Interviewer: Which surface of the target does this nanobody cover?

Designer: A largely helical face of a DUF465 domain-containing protein from Bradyrhizobium, where leucines lie among acidic side chains.

Interviewer: The target sequence is: MDRATLLRHLAEAERHVADGERHIARQEELINELRRDGHDLETASEVLATMQQSQVLHLEHRDRILREIDELE

The starting nanobody, numbered sequentially along its chain, is: EVQLLESGGGEVQPGGSLRLSCAASGFTISSSIMSWYRQAPGKQREWVSTISRKGKTYYAESVKGRFTISRDNAKNTLYLQMSSLRAEDTAVYYCATTVYVRGGGRYIKALYWGQGTLVTVKP

This is the structural model for those sequences.
Amino acid sequence: MDRATLLRHLAEAERHVADGERHIARQEELINELRRDGHDLETASEVLATMQQSQVLHLEHRDRILREIDELE
Amino acid sequence: EVQLLESGGGEVQPGGSLRLSCAASGFTISSSIMSWYRQAPGKQREWVSTISRKGKTYYAESVKGRFTISRDNAKNTLYLQMSSLRAEDTAVYYCATTVYVRGGGRYIKALYWGQGTLVTVKP
């Protein structure tokens, strides 16, 4: 894969990381609201855990792209 | 404990320059991938720039040629030199790195952000 294509993939991977952080922040706000109102947190916490696992994959993918670009030097 | 403290934001005229700093503690920046992100009012947070562990630099198209990411390993500090600033660069700028948090017997890779520093480009 050429350098220009990897740079486009890096920019896309960074967008996914930023989107993942936004989704996690929104879910954390929901959990805080539920806690304040005395509601059950189990389902919302499971969704947060799933979002965190997806973010791990986004970060690992970004890091792999960075390593691939470094190898073209 | 990992900490990131951004500074250097402020008001600037169009075409002006600013240098942002991010003082890191609790880890060594030269062994980490370090990034800048920004969030304009009413907009989604977006990627600005990344510096790899080897020191290679990468930029979003909207800032390429105008912004320069760098680091001073002796001071454990990341920088973003911004030039030719435009109104659309107005945002809170965040320094970020990857951390591992341990819970329930496993490590989870997570992104850690500083508190941000506001850059305002005025008419």

How are its mutants judged?

Designer: Nothing is measured in a lab; the structures and outcomes are all computed predictions. Each mutant is compared with the parent sequence, meaning the best nanobody so far.

Interviewer: Suppose I claim that S52N with K54Y, in the CDR2 loop, binds about as well as the parent sequence. True or false?

Designer: False; predicted binding is far worse. Binder S52 originally grazes target D70, and binder K54 rests against it. The mutant cannot be placed reliably, so its contacts are unknown, and neither substitution can be blamed alone.

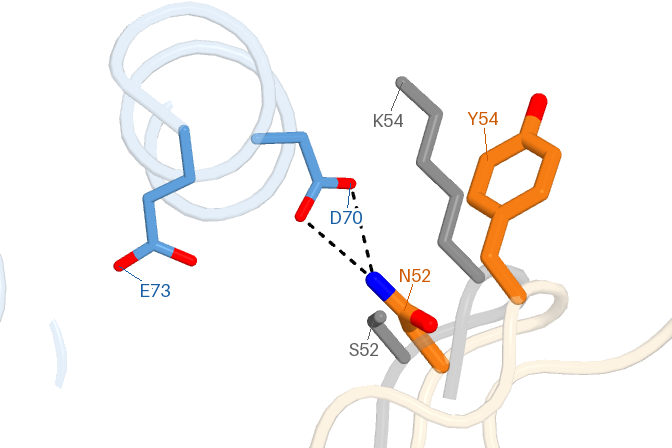
S52N and K54Y beside target D70 and E73, with old side chains gray, new ones orange and target residues blue. These views use one predicted model apiece and draw its polar contacts as dashes; a bond that most other predictions lack is treated as absent in the text.

Interviewer: What comes of S35Y in CDR1 with I108M in CDR3?

Designer: Decline, and a large predicted one. S35 lightly contacts target E14 and R62, while I108 brushes target Q53 and V56. No dependable complex emerges afterward. Tyrosine may crowd the interface, but that is an inference.

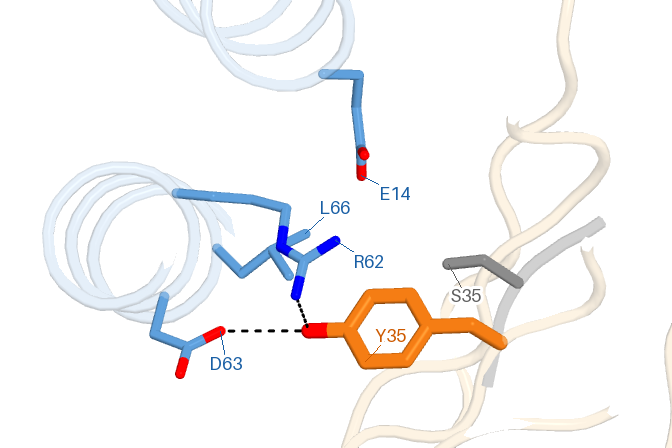
S35Y with target E14, R62, D63 and L66.

Interviewer: Does S52H with K56R strengthen binding?

Designer: No, modelled binding weakens. H52 gains packing on target L66 and a hydrogen bond to D70. R56 forms a salt bridge with target E73 but gives up lysine's contacts with D70. Binder I33 and K54 also lose contact with target D63 and D70, respectively, so the losses may outweigh the gains.

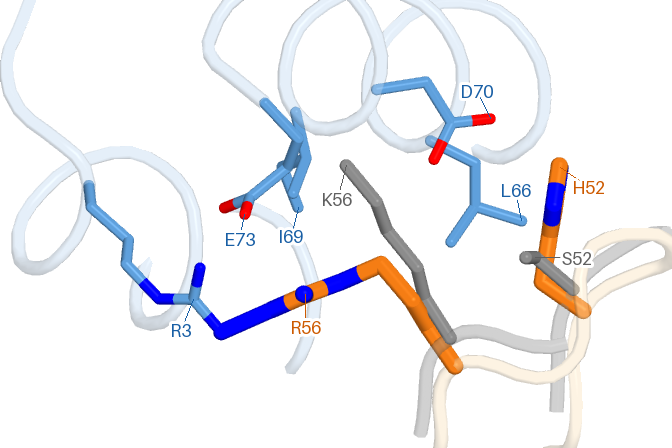
S52H and K56R with target L66, D70 and E73.

Interviewer: S52N with K109M leaves binding about the same. True?

Designer: False; it is predicted to be much poorer, with no trustworthy arrangement on the target. In CDR3, K109 lies against target L59 and pairs with D63. Methionine cannot supply that charge, though the asparagine near target D70 could also be responsible.

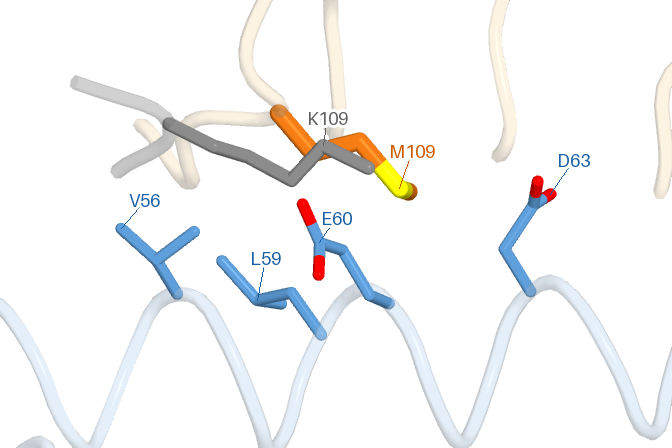
K109M with target V56, L59, E60 and D63.

Interviewer: How would you sum up S52K alone?

Designer: A steep predicted decline. Serine's light touch on target D70 gives way to a complex too uncertain to interpret. A lysine near an aspartate sounds attractive, but this position probably lacks room for a long side chain.

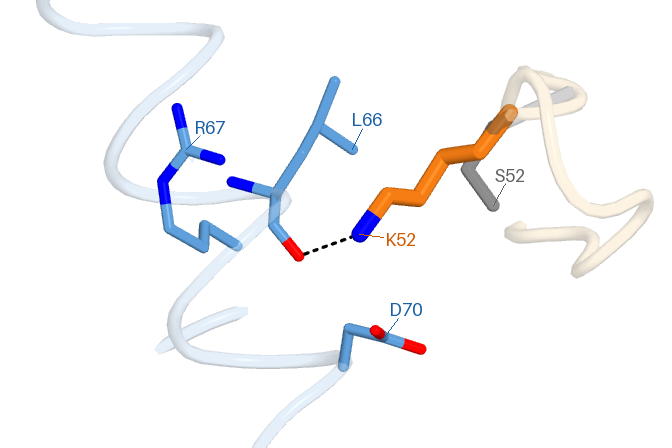
S52K with target L66, R67 and D70.

Interviewer: Does I108V with A110R, both in CDR3, bring stronger binding?

Designer: Yes, stronger binding is predicted, and both enter the parent sequence. V108 still brushes target V56 but no longer Q53. R110 keeps alanine's faint contact with target L59 and just reaches Q52. Added positive charge may suit this acidic face, although such light contacts do not explain the gain.

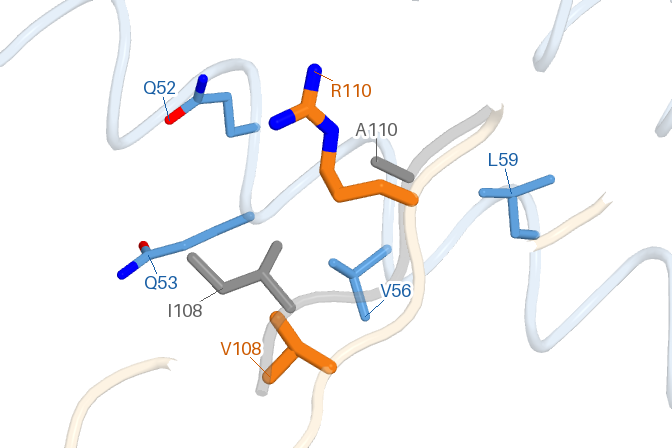
I108V and A110R with target Q52, Q53, V56 and L59.

Interviewer: True or false: K54H with Y58K matches this new parent sequence.

Designer: False; computed binding is far weaker, and the mutant has no reliable placement. In CDR2, Y58 packs against target L7, L10, L66 and I69 and hydrogen-bonds to D70. Lysine probably replaces that broad ring poorly, though losing binder K54 beside target D70 may contribute.

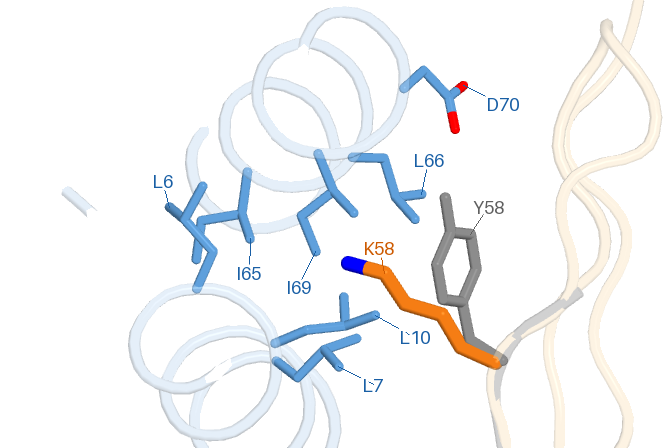
Y58K overlaid on the parent pose, with target L7, L10, L66, I69 and D70.

Interviewer: Your short verdict on K109D with R110I?

Designer: A large predicted decline, leaving no credible bound structure. K109 sits against target L59 and E60 and pairs with D63, while R110 skims target Q52 and L59. Removing two positive charges and adding a negative one near those acids plausibly causes repulsion.

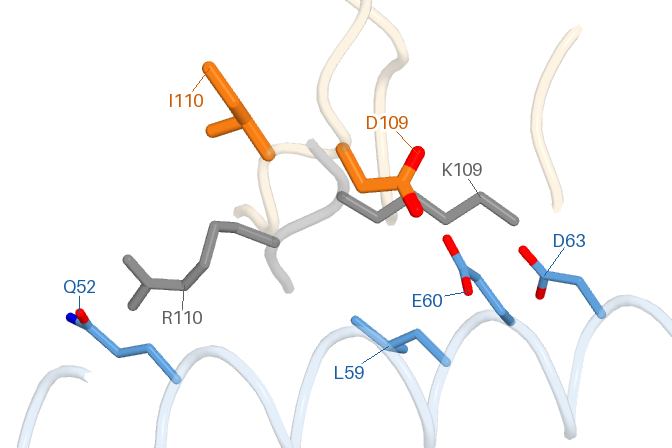
K109D and R110I overlaid on the parent pose, with target Q52, L59, E60 and D63.

Interviewer: Does K56N bind more strongly than the parent sequence?

Designer: Yes, in the prediction, and it is carried forward. In the parent sequence, this CDR2 lysine leans on target D70 and forms a salt bridge with E73. Asparagine hydrogen-bonds to target D70 instead, suggesting that a short polar group fits here better than a long charged one.

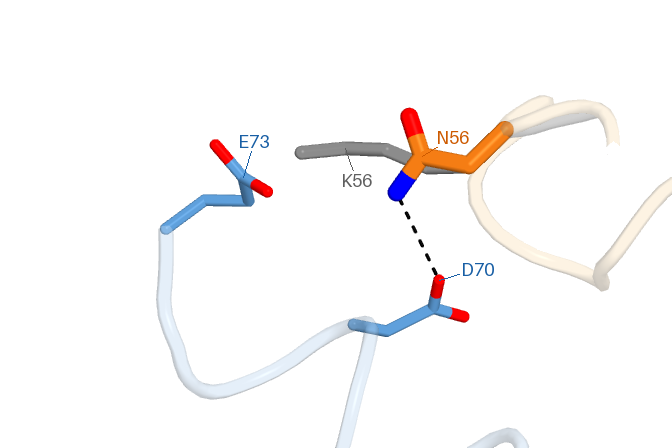
K56N with target D70 and E73.

Interviewer: Say I claim that R110Y makes no difference.

Designer: False; it is expected to bind worse. R110 now packs against target Q52 and hydrogen-bonds to it, whereas tyrosine only grazes target L59. Binder K109 gains contact with target V56, apparently too little to compensate for arginine's polar reach.

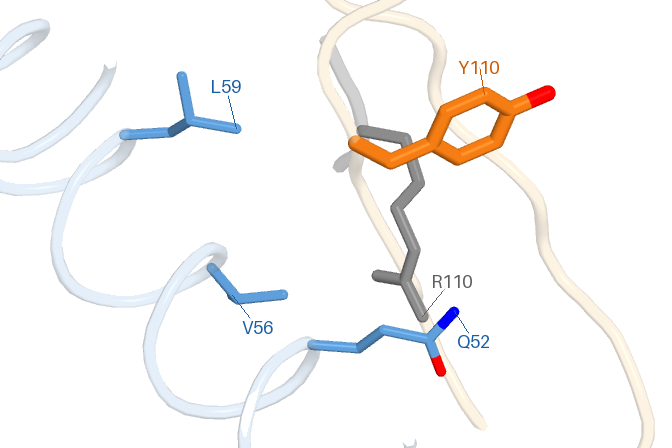
R110Y with target Q52, V56 and L59.

Interviewer: A verdict on S52N with Y58F?

Designer: Decline, by a wide predicted margin. Serine now hydrogen-bonds to target D70, and asparagine does too. F58 retains tyrosine's hydrophobic contacts but lacks the hydroxyl that bonds to target D70, and binder T50 loses its packing on target L66. The hydroxyl may matter, but S52N also appears in earlier poor mutants.

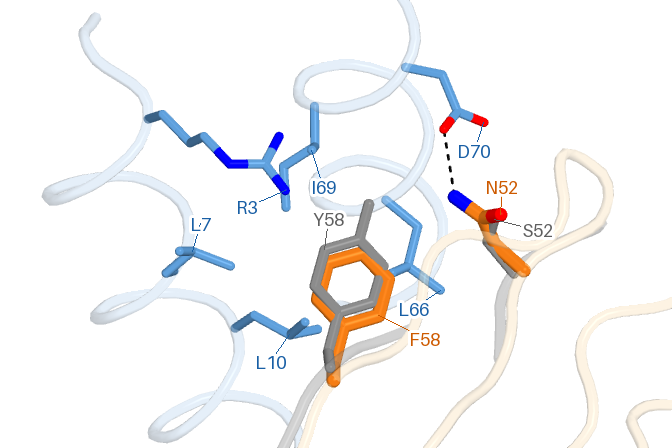
S52N and Y58F with target L7, L10, L66, I69 and D70.

Interviewer: Is binding stronger with N56S and L111I?

Designer: No, it is predicted to weaken greatly. S56 keeps the hydrogen bond to target D70. In CDR3, I111 trades target L59 for V17 and adds a backbone hydrogen bond to E21. Binder R110 gains salt bridges with target E21 and E28, while binder K109 leaves target E60. These contacts do not explain the drop.

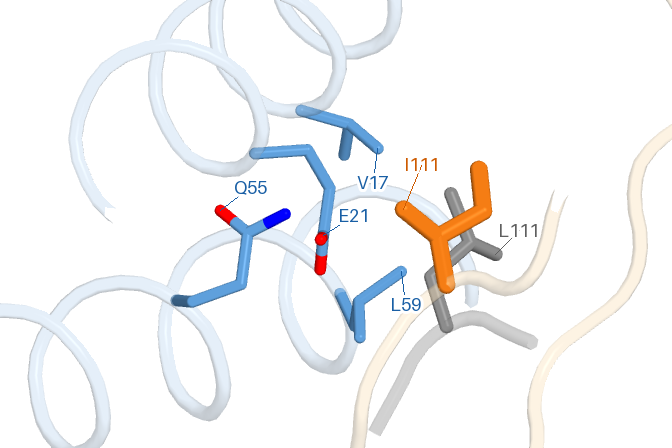
L111I with target V17, E21, Q55 and L59.

Interviewer: T57A with V108I binds about like the parent sequence. True or false?

Designer: False; modelled binding is better, and both are kept. Neither residue at binder position 57 makes steady target contact. The restored I108 packs against target Q52, where valine only brushed V56. Binder R110 gains salt bridges with target E21 and E28, while binder K109 loses target E60 and D63, and binder L111 leaves target L59. CDR3 seems to settle differently, but neither substitution can take sole credit.

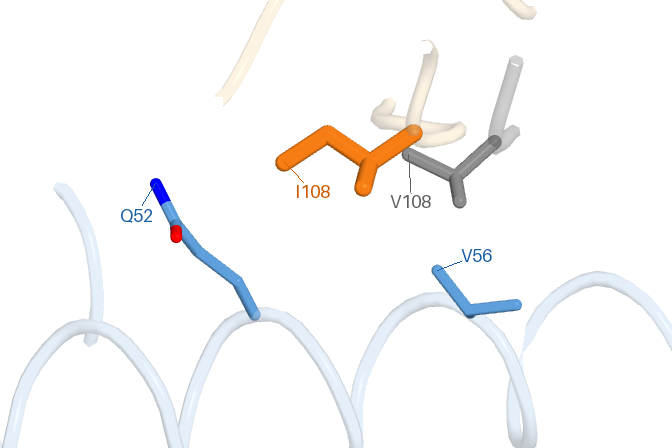
V108I with target Q52 and V56.

Interviewer: Briefly, what follows from Y58D with L111R?

Designer: A severe predicted decline, with no convincing placement. Y58 covers the target's leucine patch, and L111 now rests on target V17 and E21, with a backbone hydrogen bond to the latter. Both substitutions put charge into packing positions, and aspartate may also repel target D70.

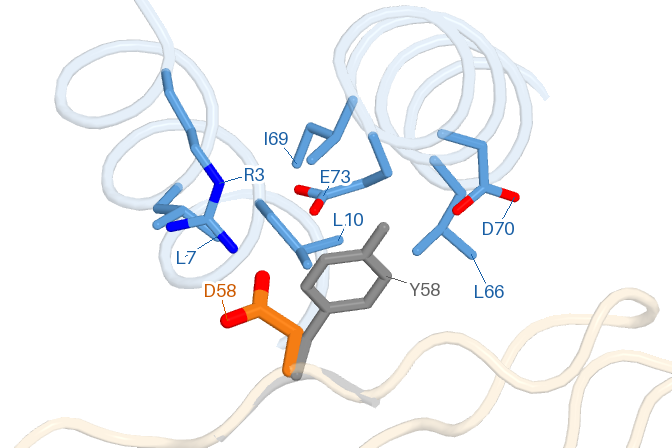
Y58D overlaid on the parent pose, with target L7, L10, L66, I69 and D70.

Interviewer: Do I33R in CDR1 and T50N in CDR2 tighten binding?

Designer: No, computed binding falls sharply. R33 keeps target L66 but loses D63, and N50 keeps the hydrogen bond to target E14 but loses L66. Binder S52, K54 and N56 also shed contacts with target D70 or E73. Although binder K109 regains its salt bridge with target D63, CDR2 appears unsettled.

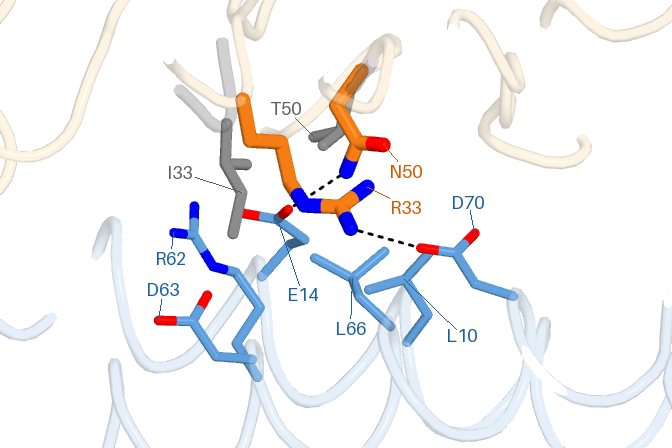
I33R and T50N with target E14, D63, L66 and D70.

Interviewer: Is it true that R53V with L111N leaves binding unchanged?

Designer: No, predicted binding is worse. V53 removes a like charge near target R67, but N111 shifts from target V17 and E21 to L59. Binder R110 loses target E21, and binder I108 loses target Q52. Added contacts from binder T98 and K109 apparently fail to compensate.

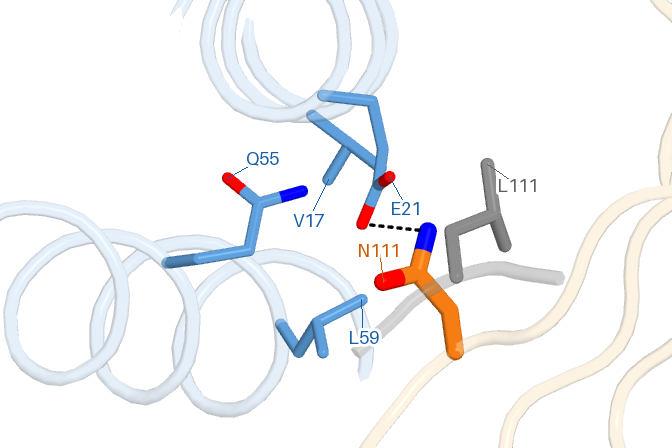
L111N with target V17, E21, Q55 and L59.

Interviewer: And I108Y with L111K?

Designer: A major predicted decline. The parent sequence sets I108 against target Q52 and L111 against target V17 and E21; the mutant's position is unresolved. Either the bulky ring or the new charge could disturb that fit.

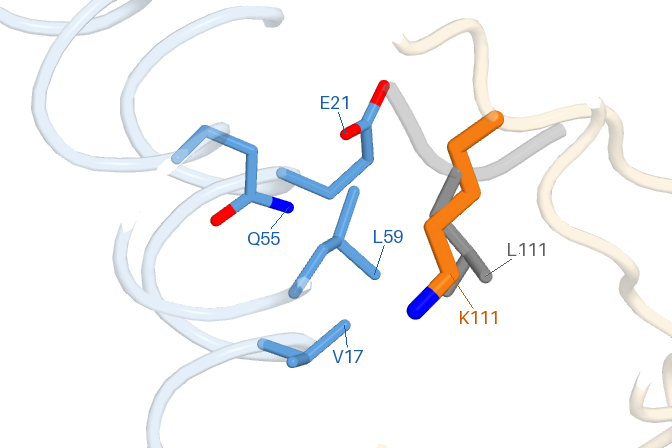
L111K overlaid on the parent pose, with target V17, E21, Q55 and L59.

Interviewer: Does T98H with I108L improve binding?

Designer: No, it is expected to be far weaker, and no reliable complex is found. In CDR3, T98 hydrogen-bonds to target R62. Histidine may be too large there, though leucine could also alter the packing against target Q52.

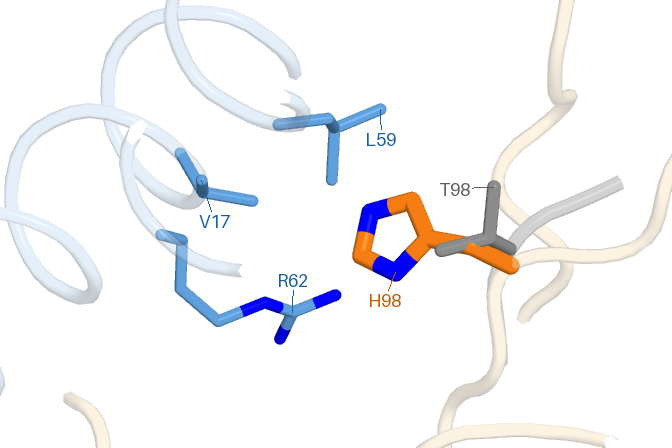
T98H overlaid on the parent pose, with target V17, L59 and R62.

Interviewer: L111N alone binds about as well as the parent sequence. True or false?

Designer: False; it binds worse in the prediction. Asparagine still touches target E21 but loses the backbone hydrogen bond and the contact with V17. Binder R110 stops packing against target E21, while binder K109 regains its pairing with target D63. Leucine's shape probably matters along with its hydrophobicity, since the mutant containing isoleucine also fares poorly.

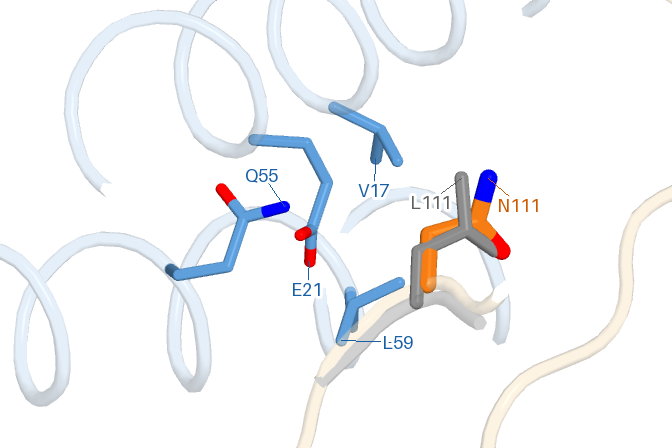
L111N beside target V17, E21, Q55 and L59.

Interviewer: Which design ranks highest overall?

Designer: The one produced by T57A with V108I. It differs from the start by K56N, T57A and A110R, and is predicted to bind far better, with a confidently modelled interface. Its sequence is: EVQLLESGGGEVQPGGSLRLSCAASGFTISSSIMSWYRQAPGKQREWVSTISRKGNAYYAESVKGRFTISRDNAKNTLYLQMSSLRAEDTAVYYCATTVYVRGGGRYIKRLYWGQGTLVTVKP

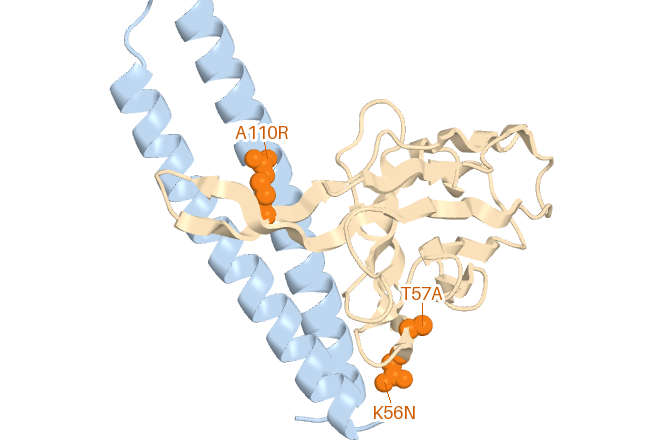
The whole final complex, with the target pale blue, the binder pale orange and side chains that differ from the start as orange spheres.

Interviewer: So what does this target want from a binder?

Designer: The predictions favor hydrophobic cover edged with hydrogen bonds. Binder Y58 covers target L7, L10, L66 and I69, helped by binder I33 and framework W47. Binder Y37 and T50 bond to target E14, and binder T98 to target R62. Around target D70, they favor the binder's short polar S52 and N56 alongside the Y58 hydroxyl.

In CDR3, they favor isoleucine at 108 against target Q52, arginine at 110 reaching target E21 and E28, and leucine at 111 on target V17 and E21. Single substitutions argue against lysine at binder position 52, tyrosine at 110 and asparagine at 111. Paired ones suggest, less certainly, avoiding extra bulk at 35, 52 or 98, charge at 58 or 111, and an acid at 109. Even on this acidic face, positive charge appears to help only where the side chain fits.